Target sequence: MRYPVFVFMTKSGTYDGYFVDAIGCFFAGDTFDEALRDAELSFKQYMEVLAEDGGHTPAPSDEAACIDDPRLAQDNGVLAFVEIVHQA

Starting nanobody: QVQLQESGGGLVQAGGSLRLSCAASGTTSHIYFSGWYRQAPGKQREWVAGIDRDDITYYADFVKGRFTISRDNAKNTVFLQMNSLKPEDTAVYYCNRYYTIGGGPSYPWGKGTQVTVSS

The target was a HicB-like antitoxin from Enterobacterales. The site spanned a strand surface including F8, D16, F26 and A28, a helical face running from D38 to D53, and nearby loops. Every structure and outcome here came from a prediction model, and nothing was measured in an assay. Residues are numbered sequentially along each chain, not by an antibody scheme.

In the starting model, the binder's CDR1 residues Y32 and F33 lay on the target's strands, while W47 and Y58 met the target's F26. Framework residue R45 formed a salt bridge with the target's D53. Each variant was built on the best design so far, the incumbent, and compared with it.

## Variant 1: I56K

I56K, in CDR2, ranked about the same as the starting design and was not kept. The isoleucine had no steady contact, whereas the lysine reached the target's D75 and formed a salt bridge. Meanwhile the binder lost hydrogen bonds from Q39 to the target's D53 and from D54 to the target's T10, which may have offset the new charge pair.

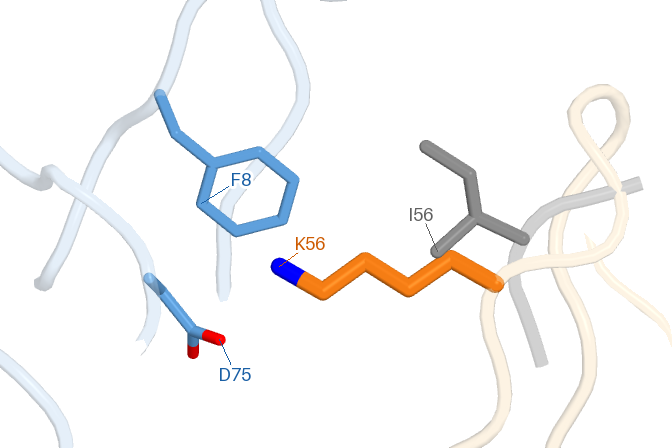
I56K beside the target's F8 and D75, with the old side chain gray, the new one orange and target residues blue. The close-ups each come from a single predicted structure, whose polar contacts are dashed; the text counts only contacts that most of the models share.

## Variant 2: Y99S/S106G

Y99S/S106G, both in CDR3, outperformed the starting design in silico and became the incumbent. The tyrosine had made no lasting contact, and its replacement only grazed the target's D38. Position 106 brushed the target's Q45 before and after. Smaller residues may have let the loop settle more easily, but these contacts explained little, and neither edit could be credited alone.

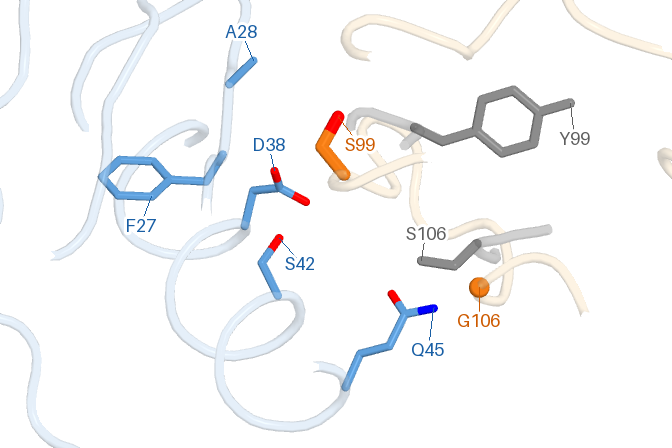
Y99S/S106G with the target's F27, A28, D38, S42 and Q45.

## Variant 3: T28I/T100R/P105S

T28I/T100R/P105S was a large predicted loss, and the model could no longer place the binder reliably. In the incumbent, T100 in CDR3 had hydrogen-bonded to the target's D38, while the binder's T28 and P105 had no steady contacts. Replacing that hydrogen-bonding threonine was an obvious suspect, but the three edits could not be separated here.

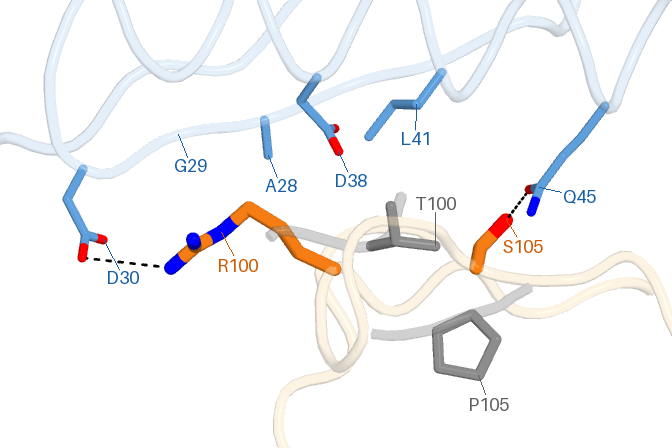
T100R and P105S with the target's A28, G29, D30, D38, L41 and Q45.

## Variant 4: P105S

P105S alone also ranked far worse, again with no dependable binding mode. This edit was therefore enough to produce a failure like the previous one. Since the proline had no steady contact with the target, lost contacts could not explain it. An effect on the shape of CDR3 was possible but unproven.

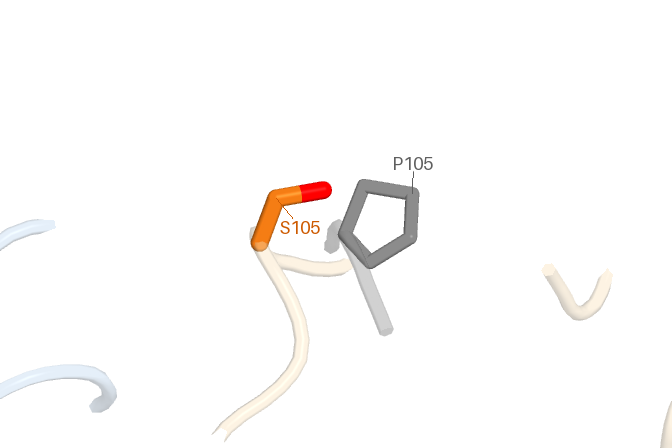
P105S, with no target residue close enough to be drawn.

## Variant 5: Y98V/T100R

Y98V/T100R underperformed the incumbent in silico. The binder's Y98 had rested against the target's F26, which the smaller valine only skimmed. Arginine at 100 gave up the hydrogen bond to the target's D38 for a faint contact with D30. Both CDR3 positions loosened their hold, so either could have contributed.

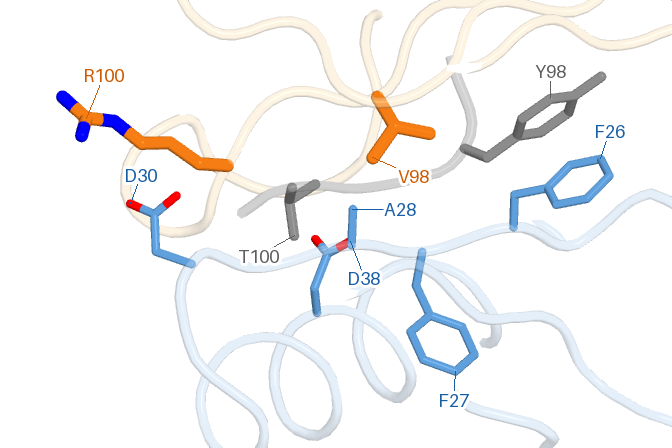
Y98V/T100R with the target's F26, F27, A28, D30 and D38, the old binder laid onto the new pose.

## Variant 6: Y32F/Y58E/S99G

Y32F/Y58E/S99G was predicted to be severely damaging and left the binder's placement uncertain. Y32F removed the hydroxyl from a residue that had hydrogen-bonded to the target's D30. Y58E put a charge where a ring had lain against the target's F8 and F26, and S99G probably made CDR3 more flexible. Each was a plausible liability, but none was isolated.

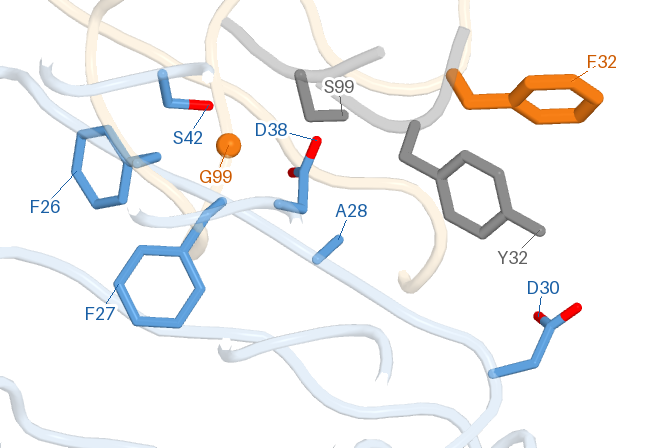
Y32F and S99G with the target's F26, F27, A28, D30, D38 and S42, the variant laid onto the earlier pose.

## Variant 7: D52G/R53Q

D52G/R53Q, in CDR2, was predicted to be tolerated, with no gain, and the incumbent stayed. Glycine removed a negative charge that had sat close to the target's D16. Glutamine gave up the arginine's salt bridge to the target's D30 but hydrogen-bonded to T14, D16 and the backbone of Y15. The result looked like an even trade.

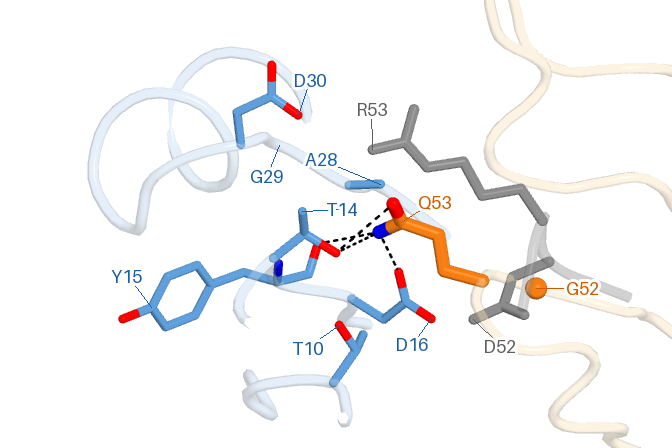
D52G/R53Q with the target's T10, T14, Y15, D16, A28, G29 and D30.

## Variant 8: I56K

I56K, now on the Y99S/S106G background, was a predicted gain and was carried forward. Where isoleucine had only brushed the target's T10, lysine lay against F8 and again formed a salt bridge with D75. Its long chain suited a spot with an aromatic ring beside an acid. This time the binder's D54 lost no hydrogen bond, which may help explain why the same edit fared differently.

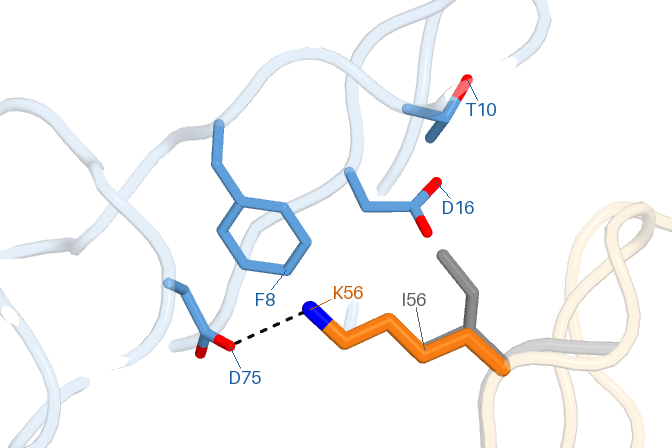
I56K with the target's F8, T10, D16 and D75.

## Variant 9: F33W

F33W, in CDR1, was inferior by the score. The phenylalanine had covered the target's D16, F26 and A28. Tryptophan left A28, reached F8 and G17, and hydrogen-bonded to the backbone of F27. However, the binder's R45 lost its salt bridge to the target's E52, and D54 its hydrogen bond to the target's T10. The larger ring may have gained local contact at the expense of the overall fit.

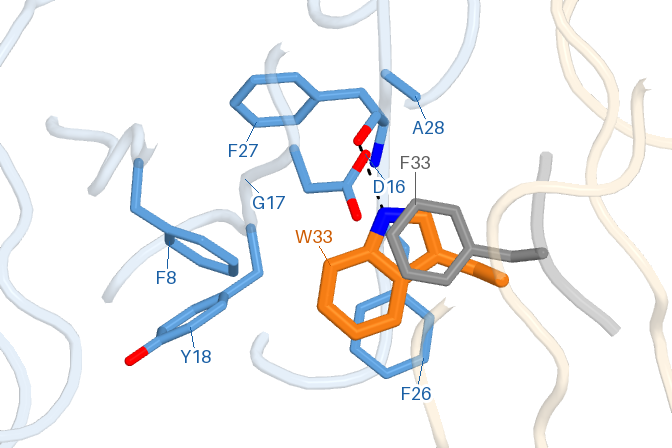
F33W with the target's F8, D16, G17, Y18, F26, F27 and A28.

## Variant 10: Y58F/Y98L

Y58F/Y98L ranked better and became the incumbent. Both positions kept their partners, with 58 against the target's F8 and F26, and 98 against F26. Shedding hydroxyls plausibly suited this hydrophobic patch, though the edits were not tested separately. CDR3 also engaged more closely: S99 settled against the target's F27, and T100 hydrogen-bonded to D38 through both side chain and backbone.

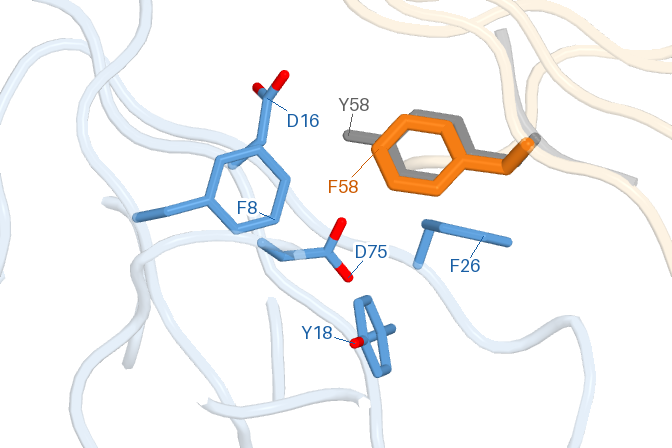
Y58F with the target's F8, D16, Y18, F26 and D75.

## Variant 11: T100R

T100R on its own was predicted to be damaging. The threonine had bonded to the target's D38 while nestling against L41, S42 and Q45. The arginine kept none of this, merely skimming A28, G29, D30 and E34, and the binder shifted. A positive charge might seem ideal near an aspartate, but this side chain was probably too long for the space along the helix.

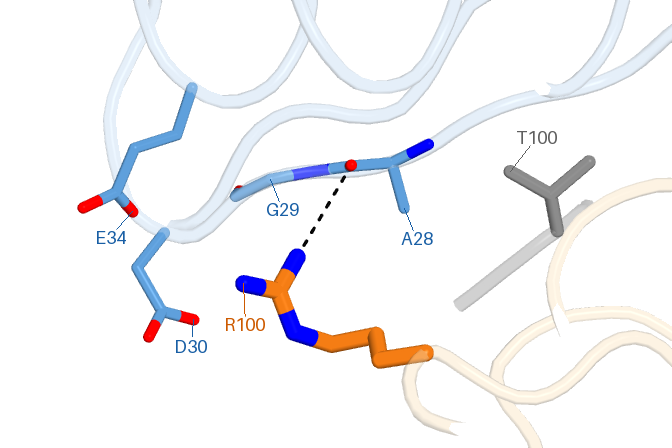
T100R with the target's A28, G29, D30 and E34, the old binder laid onto the new pose.

## Variant 12: S29F

S29F left the ranking essentially unchanged and was not adopted. Neither serine nor phenylalanine at this CDR1 position made steady contact with the target, so the added hydrophobic surface apparently had nothing to bury itself against.

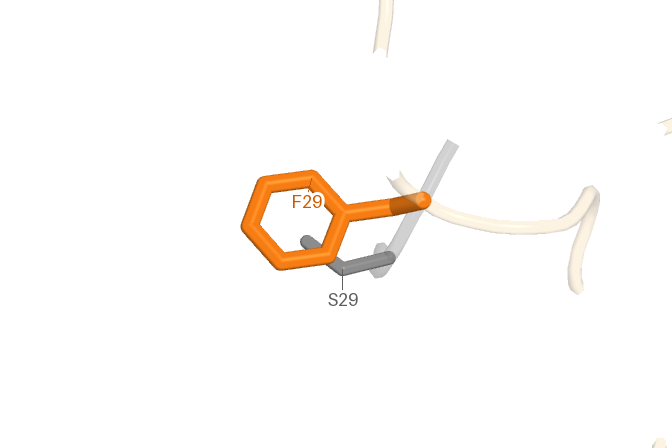
S29F, the old binder laid onto the new pose, with no target residue close enough to be drawn.

## Variant 13: H30N/F33I/D52N

H30N/F33I/D52N was superior by the score and took over as the incumbent. The binder's position 30 stayed out of contact, and isoleucine at 33 preserved the contacts with the target's D16 and F26. Asparagine at 52 turned a like-charge encounter with D16 into a hydrogen bond. That was the clearest chemical improvement, though it was not isolated. The gain came despite the binder's D54 losing hydrogen bonds to the target's T10 and S12.

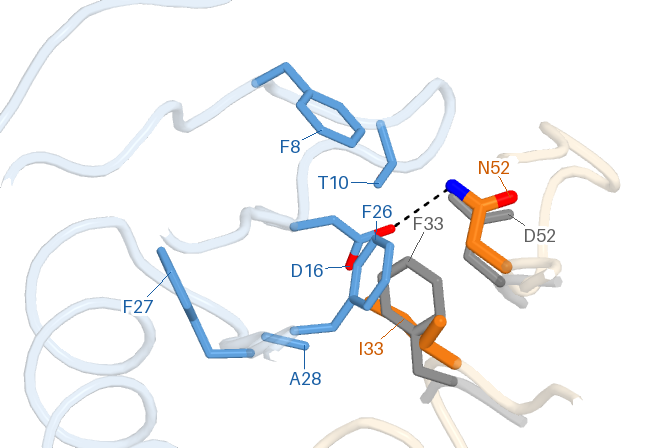
F33I and D52N with the target's F8, T10, D16, F26, F27 and A28.

## Variant 14: R53L/T100S/G106E

R53L/T100S/G106E ranked far worse, and no convincing complex emerged. The binder's R53 had been only marginally in contact with the target's T14. T100S removed a methyl group from a residue fitted closely against the target's helix. G106E put an acid where the glycine backbone had hydrogen-bonded to the target's Q45. The CDR3 edits seemed the likelier causes, but the blame could not be divided.

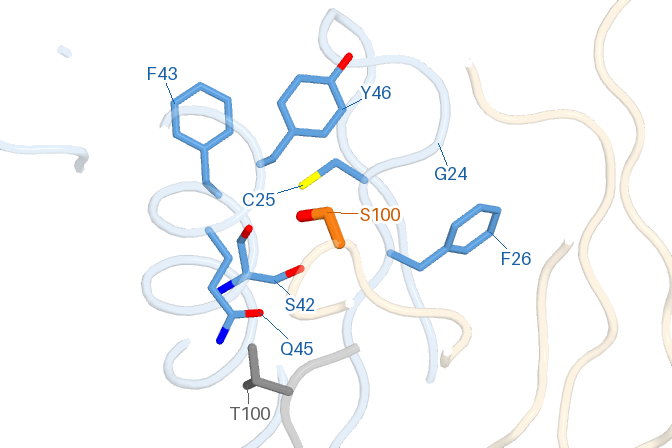
T100S with the target's G24, C25, F26, S42, F43, Q45 and Y46, the variant laid onto the earlier pose.

## Variant 15: D54E/S99V

D54E/S99V was a predicted loss, although both residues gained contacts. Glutamate extended beyond the target's K11 to T10 and S12, and valine spread from F27 to F26 and A28. Next to the valine, however, the binder's T100 and I101 lost hydrogen bonds to the target's D38. Extra bulk at 99 may have pulled CDR3 off the helix, although a role for D54E could not be excluded.

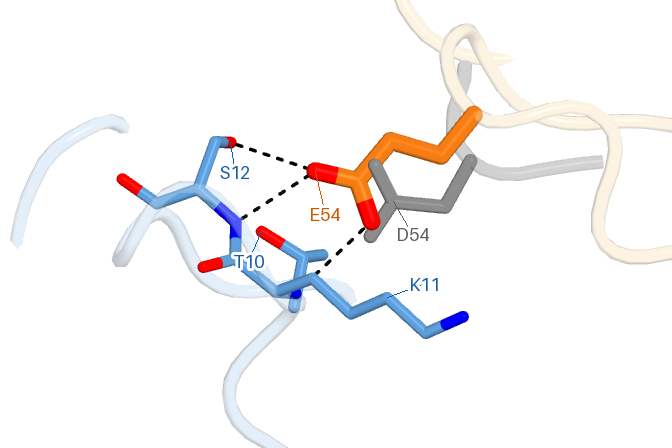
D54E with the target's T10, K11 and S12.

## Variant 16: P105R

P105R was neutral in silico and was not retained. Arginine, like proline, only grazed the target's Q45, and the binder's I101 lost some contact with D38. Proline was thus not essential in this background. The contacts did not reveal why arginine was tolerated when serine, in an earlier design, was not.

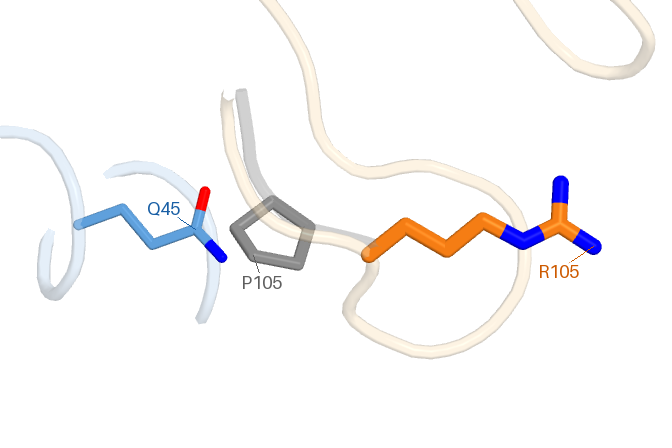
P105R beside the target's Q45.

## Variant 17: S99K

S99K underperformed the incumbent in silico. The serine had sat against the target's F27, whereas the lysine found no steady partner. As in the variant containing S99V, the binder's T100 lost its hydrogen bond to the target's D38 and its contact with S42. This suggested that a larger residue at 99 disturbed its neighbor's fit.

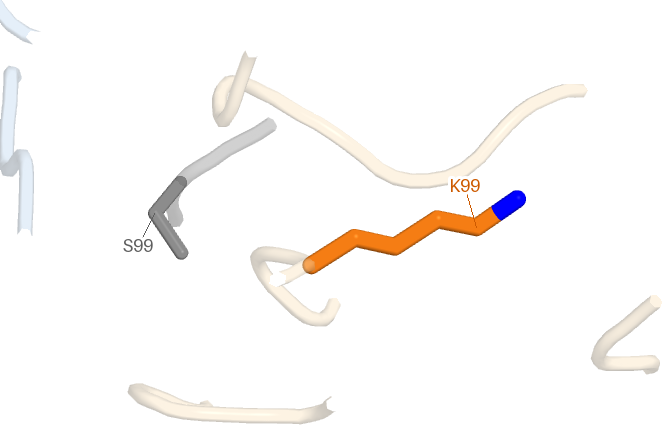
S99K, the old binder laid onto the new pose, with no target residue close enough to be drawn.

## The final design

The best design was variant 13, carrying H30N/F33I/D52N/I56K/Y58F/Y98L/Y99S/S106G. It ranked far better than the start, and its interface was predicted with confidence.

Final nanobody: QVQLQESGGGLVQAGGSLRLSCAASGTTSNIYISGWYRQAPGKQREWVAGINRDDKTFYADFVKGRFTISRDNAKNTVFLQMNSLKPEDTAVYYCNRLSTIGGGPGYPWGKGTQVTVSS

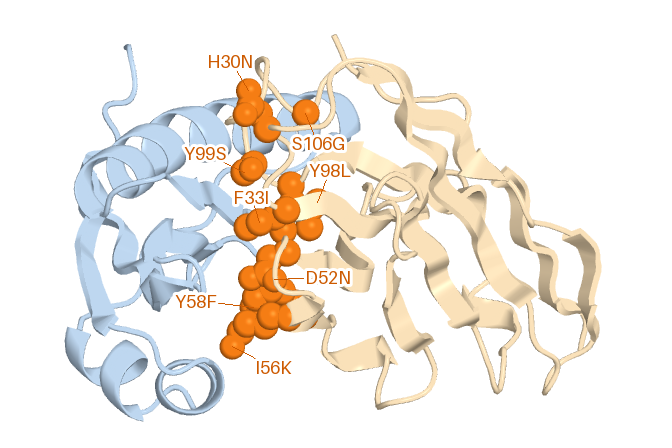
The final complex, with the target pale blue, the binder pale orange and side chains that differ from the start as orange spheres.

## What this target wants

The predictions favor a hydrophobic center around the target's F26, supplied by the binder's I33, W47, F58 and L98. Moderate size suits position 33, where tryptophan ranked worse despite its extra contacts.

Around that center, they favor polar partners for the target's acids: the binder's Y32 for D30, a neutral N52 for D16, and K56 for D75. The unedited framework also carries part of the modelled interface, with R45 bridging the target's E52 and D53, and W109 lying against V49.

Along the target's helix, the predictions favor a compact CDR3: serine at 99, threonine at 100 and I101 beside it bonding to D38, and glycine at 106 with its backbone at Q45. They argue against lysine at 99, arginine at 100 and serine at 105, and against accepting new contacts that cost CDR3 its hold on the target's D38.